The target is a bacterial DUF433 domain-containing protein: MDEQELIERYIDLETDRYPGGRADARLREYGVPVWALIGQLRALDGNVDELARDYELPREAVEAALGYYRCNKEYIDARLLLNSA

The starting binder is a 123-residue nanobody: QVQLQESGGGLVQAGGSLRLTCALSERISDRNSLGWFRQPPGKEREFVASLGGATGYTHYTDSVKGRFTISRDNAENTLYLQMNSLKTEDTAVYYCAASERFARYDEEKYRYWGQGTQVTVSS

Backbone model:
Amino acid sequence: MDEQELIERYIDLETDRYPGGRADARLREYGVPVWALIGQLRALDGNVDELARDYELPREAVEAALGYYRCNKEYIDARLLLNSA
Amino acid sequence: QVQLQESGGGLVQAGGSLRLTCALSERISDRNSLGWFRQPPGKEREFVASLGGATGYTHYTDSVKGRFTISRDNAENTLYLQMNSLKTEDTAVYYCAASERFARYDEEKYRYWGQGTQVTVSS
């Protein structure tokens, strides 16, 4: 399954209903925001398998979040900066 | 070994608010999570809320969503639970806890625990 197909399958792209728009996109059904996955991946030094285990997510859902991030990097990065205290 | 100490519990009327504080003896790793659990009278301890160390990602049990807010102050090594619109079923001993790895609601992943603080909500 290519990256765009994964994104469409796993990412809720109707982001107008979230306060942050595309910065607050979430996995369908699981409800985990993409920014949370990306931020945790950084703490795991890029270990995607550990990320999937920690969030109890299928690998394809994590790959979809990574693909979405590559397409929306500055939005996701800005959202993570807002969480910093 | 991080040590945790809760404070801020007490007696409050239904509809009221209370803010719990948890002092940590040291800053936790970005890999770790912080959480609040509670033990109602005669019941097993249950998950309330968690906060991820790396991102600040929060997760809440359904019964407290919109009423409780978990937050932290990293400069003070302090975790908070702001409890609004309190109900009698919120009566419990509240515990703060820390994990060694990312955790949400799974109590078994939390290694370090405070001694608890009593919250009593009267009607």

The site is mostly helical, with a hydrophobic stretch around target Pro33, Trp35 and Ala36 and an acidic one at Glu50, Asp54 and Glu56. Numbering runs sequentially along each chain, without an antibody scheme. Every structure and outcome here is computed, and nothing comes from experiment.

Problem: Binder Tyr57, in CDR2, rests against target Pro33, Trp35 and Ala36. What does Y57R do?

Solution: It is expected to reduce affinity sharply, and no reliable pose emerges. A charged, flexible side chain probably suits this hydrophobic patch poorly.

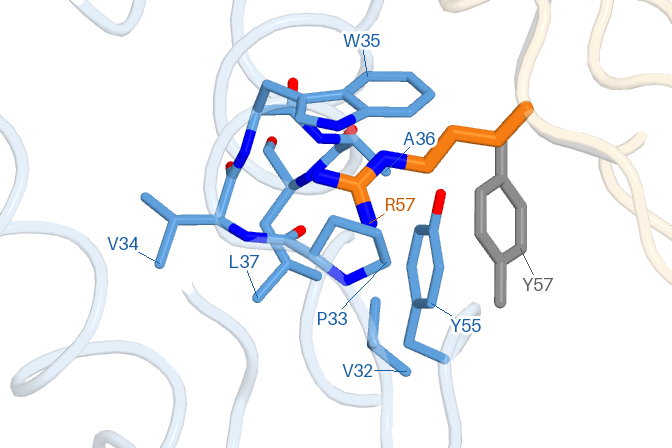
Y57R laid onto the earlier pose near target Pro33, Trp35 and Ala36, with the old side chain gray, the new orange and target residues blue. Here and below, any dashes link polar atoms that lie close in one sampled model; the description keeps to bonds found in a majority of the models.

Problem: Binder Thr55, in CDR2, contacts target Trp35, Ala36, Gly39 and Leu80, and its backbone hydrogen-bonds to Asn83. How does T55V fare?

Solution: It is predicted to be neutral, so threonine stays. The similarly shaped valine keeps all these contacts except Leu80, suggesting that the hydroxyl is dispensable.

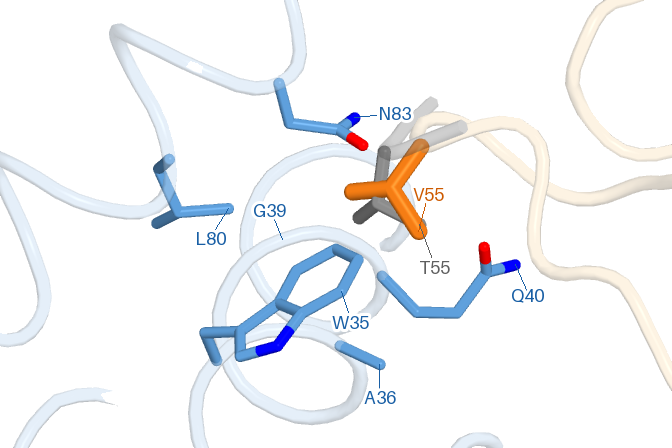
T55V with target Trp35, Ala36, Gly39, Leu80 and Asn83.

Problem: In CDR3, binder Arg104 hydrogen-bonds to the backbone of target Tyr55. What follows from R104T?

Solution: Predicted affinity is lower, and the pose becomes uncertain. Threonine is probably too short to reach that backbone.

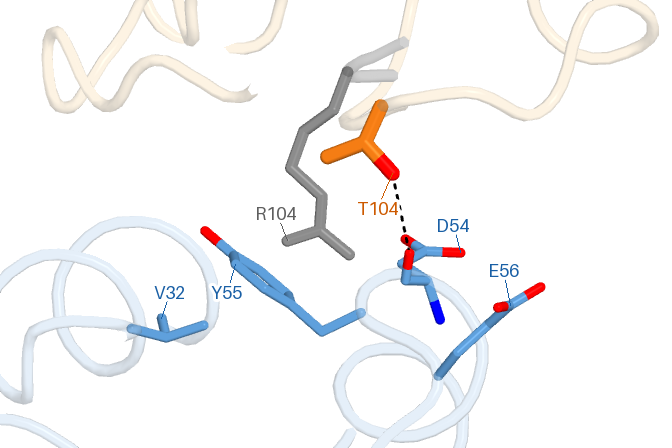
R104T with target Asp54, Tyr55 and Glu56.

Problem: Binder Asp30, in CDR1, only grazes target Ala43. What is the effect of D30R?

Solution: The substitution is predicted to be beneficial, and this variant becomes the running best. Arg30 makes no lasting contact, while binder Arg31 gains a backbone hydrogen bond to target Gln40 and loses its salt bridge to Glu50. The charge reversal may suit the acidic target from a distance.

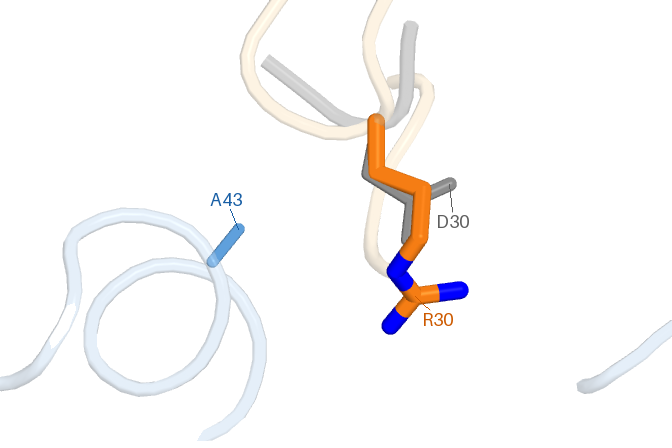
D30R beside target Ala43.

Problem: In the running best, Tyr105 of CDR3 lightly touches target Glu56. How does Y105D compare?

Solution: It is predicted to destabilize the complex greatly, leaving no dependable pose. Repulsion from Glu56 may contribute, as may loss of the ring.

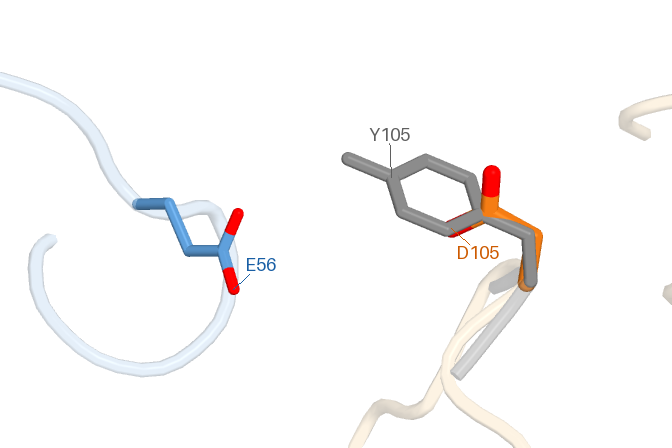
Y105D laid onto the earlier pose beside target Glu56.

Problem: What happens with R104F, which replaces the binder arginine that hydrogen-bonds to target Tyr55's backbone?

Solution: The calculation strongly disfavors it and settles on no clear pose. Phenylalanine has bulk but, like threonine, lacks the long, charged hydrogen-bond donor this position seems to need.

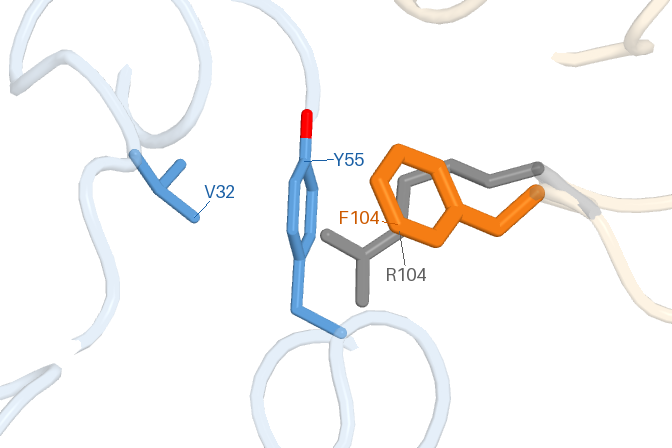
R104F laid onto the earlier pose near target Val32 and Tyr55.

Problem: Binder Arg101, in CDR3, forms salt bridges with target Glu50 and Asp54, though it also lies near Arg53. What does R101Q change?

Solution: Predicted affinity is much lower, with no trustworthy pose. Neutral glutamine cannot form salt bridges, which probably matters more than relieving repulsion from target Arg53.

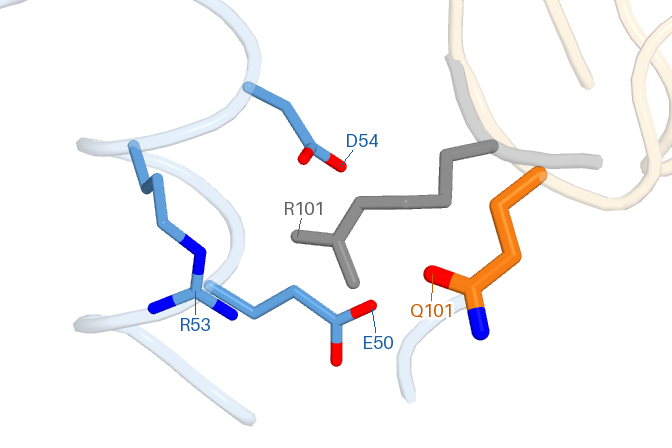
R101Q with target Glu50, Arg53 and Asp54.

Problem: Binder Phe102, in CDR3, sits against target Gln40, Asp54 and Tyr55. What comes of F102L?

Solution: Predicted affinity is about the same, and phenylalanine is retained. Leucine touches the same three residues, so an aromatic ring appears optional here.

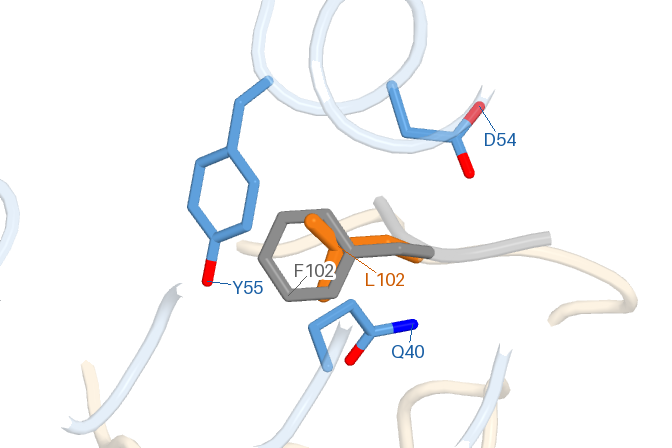
F102L with target Gln40, Asp54 and Tyr55.

Problem: Y105G removes the binder side chain that brushes target Glu56. What is the result?

Solution: It is predicted to be highly deleterious, and the binder finds no convincing pose. Glycine adds no charge, so repulsion cannot account for both variants here. The light contact explains little; the tyrosine may instead support the shape of CDR3.

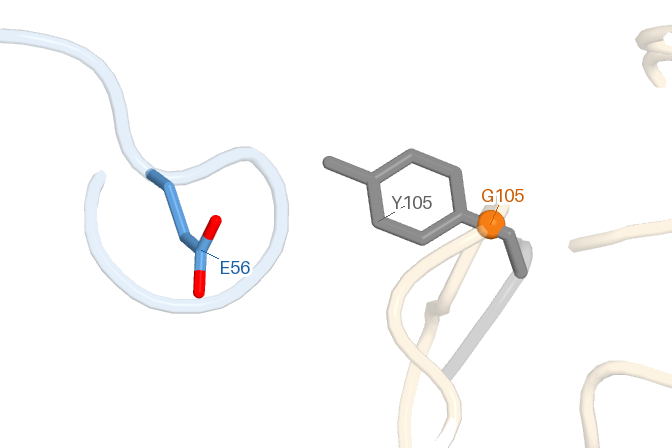
Y105G beside target Glu56.

Problem: How does F102V do where binder Phe102 meets target Gln40, Asp54 and Tyr55?

Solution: It is expected to reduce affinity greatly. Valine still touches all three, but binder Arg104 loses its hydrogen bond to target Tyr55, among other shifts. Since leucine is tolerated, valine may be too short or too rigidly branched.

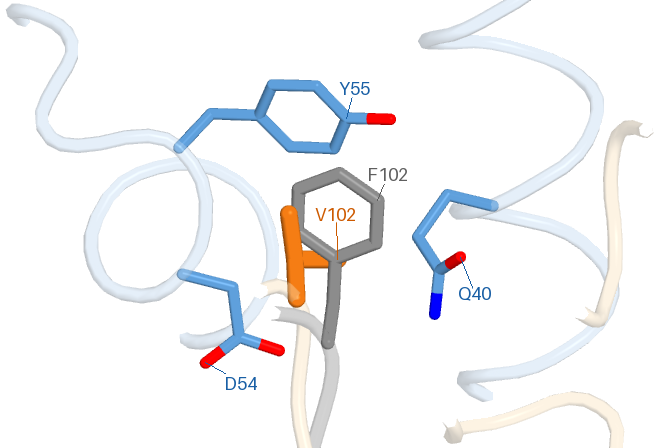
F102V with target Gln40, Asp54 and Tyr55.

Problem: Y57L puts leucine in place of the binder ring lying on target Pro33, Trp35 and Ala36. How does it fare?

Solution: This variant is strongly disfavored by the calculation, and its placement is unresolved. Taken with the arginine variant, this suggests that the patch needs a broad aromatic face, beyond simple hydrophobicity.

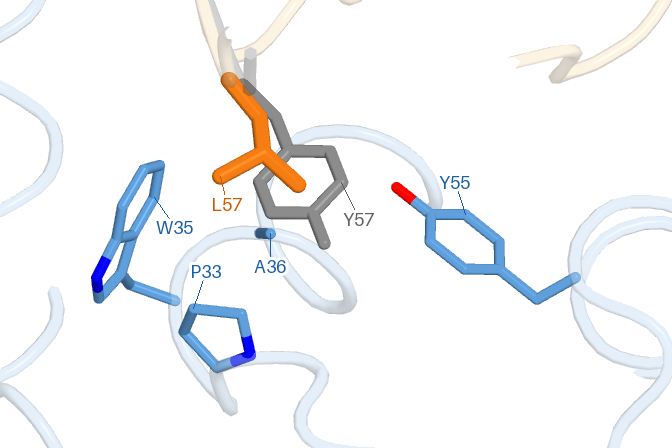
Y57L with target Pro33, Trp35, Ala36 and Tyr55.

Problem: Binder Arg30 has no persistent contact with the target. What does R30V do?

Solution: It is predicted to destabilize the complex. Valine skims target Ala43, while binder Arg31 loses its hydrogen bond to target Gln40 and binder Arg101 its salt bridge to target Asp54. Arginine outperforms both aspartate and valine, consistent with an indirect benefit from positive charge.

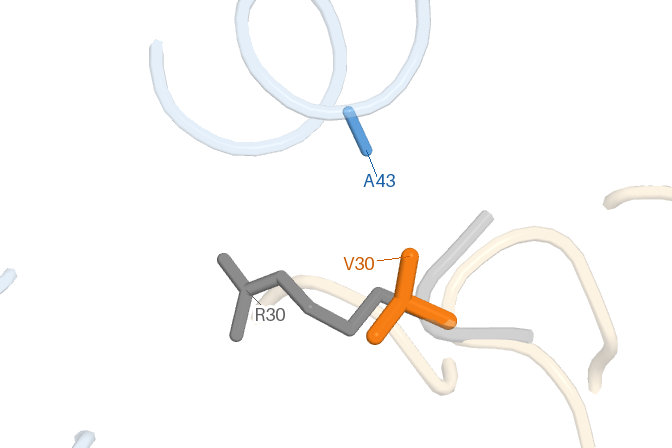
R30V beside target Ala43.

Problem: Binder Gly52, in CDR2, makes no regular target contact. What follows from G52A?

Solution: It is expected to enhance affinity greatly and joins D30R in the running best. Ala52 just reaches target Gln40. Binder Thr55 now also touches that glutamine, and binder Tyr57 and Arg104 settle against target Tyr55, although a few other contacts lapse. The methyl group may stiffen the loop or fill a small gap.

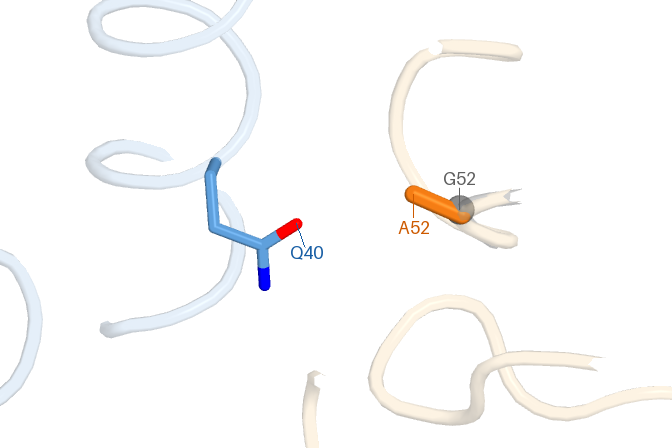
G52A beside target Gln40.

Problem: Binder Lys109, in CDR3, makes only glancing contact with target Asp54. What is the effect of K109R?

Solution: Predicted affinity is higher, and the running best takes on this substitution too. Arg109 hydrogen-bonds to the backbone of target Asp54 and forms a salt bridge with Glu56. The charge is unchanged, so the gain probably comes from arginine's reach and its several hydrogen-bond donors.

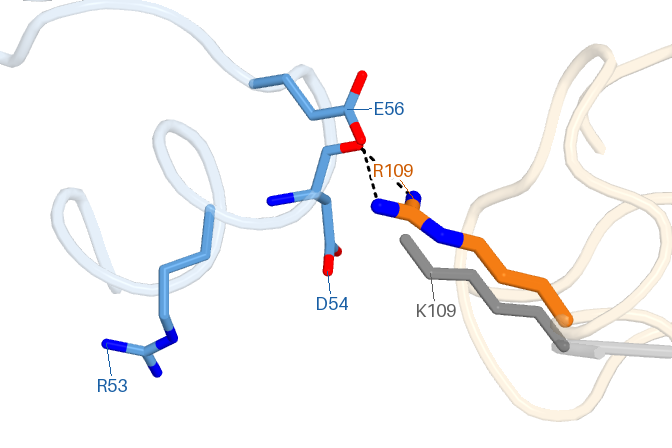
K109R with target Arg53, Asp54 and Glu56.

Problem: Binder Ala54, in CDR2, lightly touches target Gly39, Gln40 and Ala43. How does A54I compare?

Solution: It is predicted to be severely deleterious, and no credible pose remains. There is probably too little room against the target helix for isoleucine.

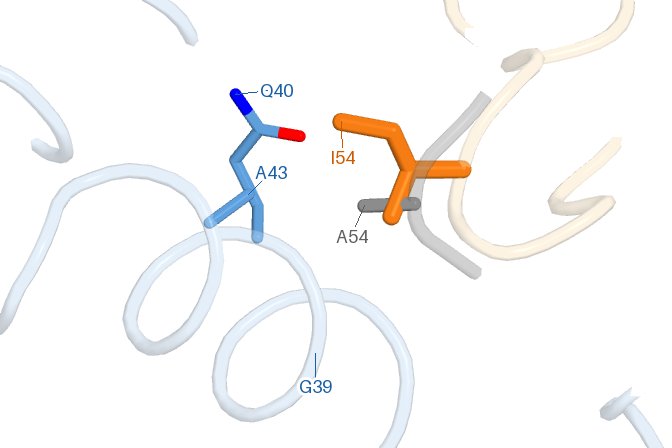
A54I with target Gly39, Gln40 and Ala43.

Problem: Binder Arg31, in CDR1, lies against target Leu44, pairs with Glu50 and makes a backbone hydrogen bond to Gln40. What happens with R31H?

Solution: Predicted affinity is far lower. Histidine trades all three interactions for contact with target Ala43, and binder Arg101 shifts its salt bridge from target Asp54 to Glu50. Shorter and mostly uncharged, histidine seems unable to do arginine's combined packing and pairing.

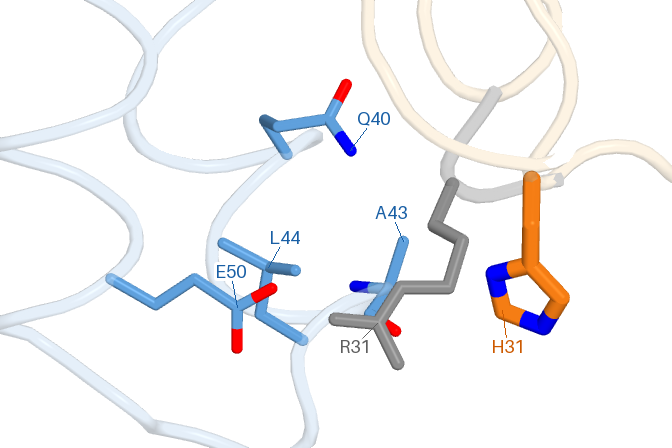
R31H with target Gln40, Ala43, Leu44 and Glu50.

The best design overall is D30R/G52A/K109R, which has a confidently modelled interface and much higher predicted affinity than the start: QVQLQESGGGLVQAGGSLRLTCALSERISRRNSLGWFRQPPGKEREFVASLAGATGYTHYTDSVKGRFTISRDNAENTLYLQMNSLKTEDTAVYYCAASERFARYDEERYRYWGQGTQVTVSS

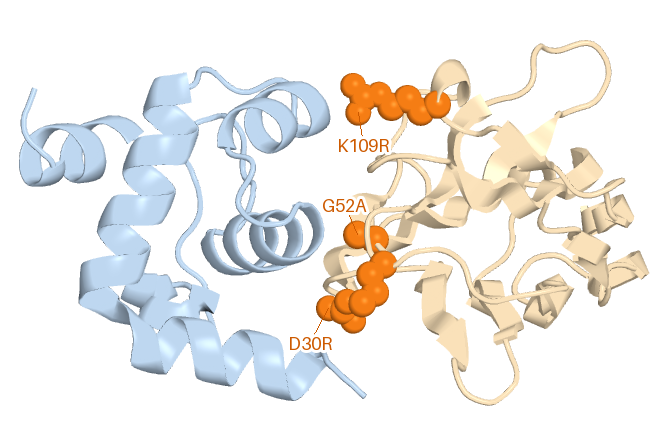
The final complex, with the target pale blue, the binder pale orange and side chains that differ from the start as orange spheres.

For this target, the predictions favor a binder that meets the acidic stretch with arginines. Binder Arg31 pairs with target Glu50, Arg101 with Asp54 and Arg109 with Glu56, while Arg104 bonds to the target backbone at Tyr55. Binder Arg30 appears to help indirectly.

For packing, they favor tyrosine at binder position 57 over target Pro33, Trp35 and Ala36, threonine or valine at binder position 55, and phenylalanine or leucine at 102. In CDR2, alanine is preferred to glycine at 52 and to isoleucine at 54. Binder Tyr105, which hydrogen-bonds to target Glu56 in the final model, is worth keeping. The calculations argue against neutralizing these arginines, removing either tyrosine ring, shrinking position 102 to valine or crowding the target helix at binder position 54.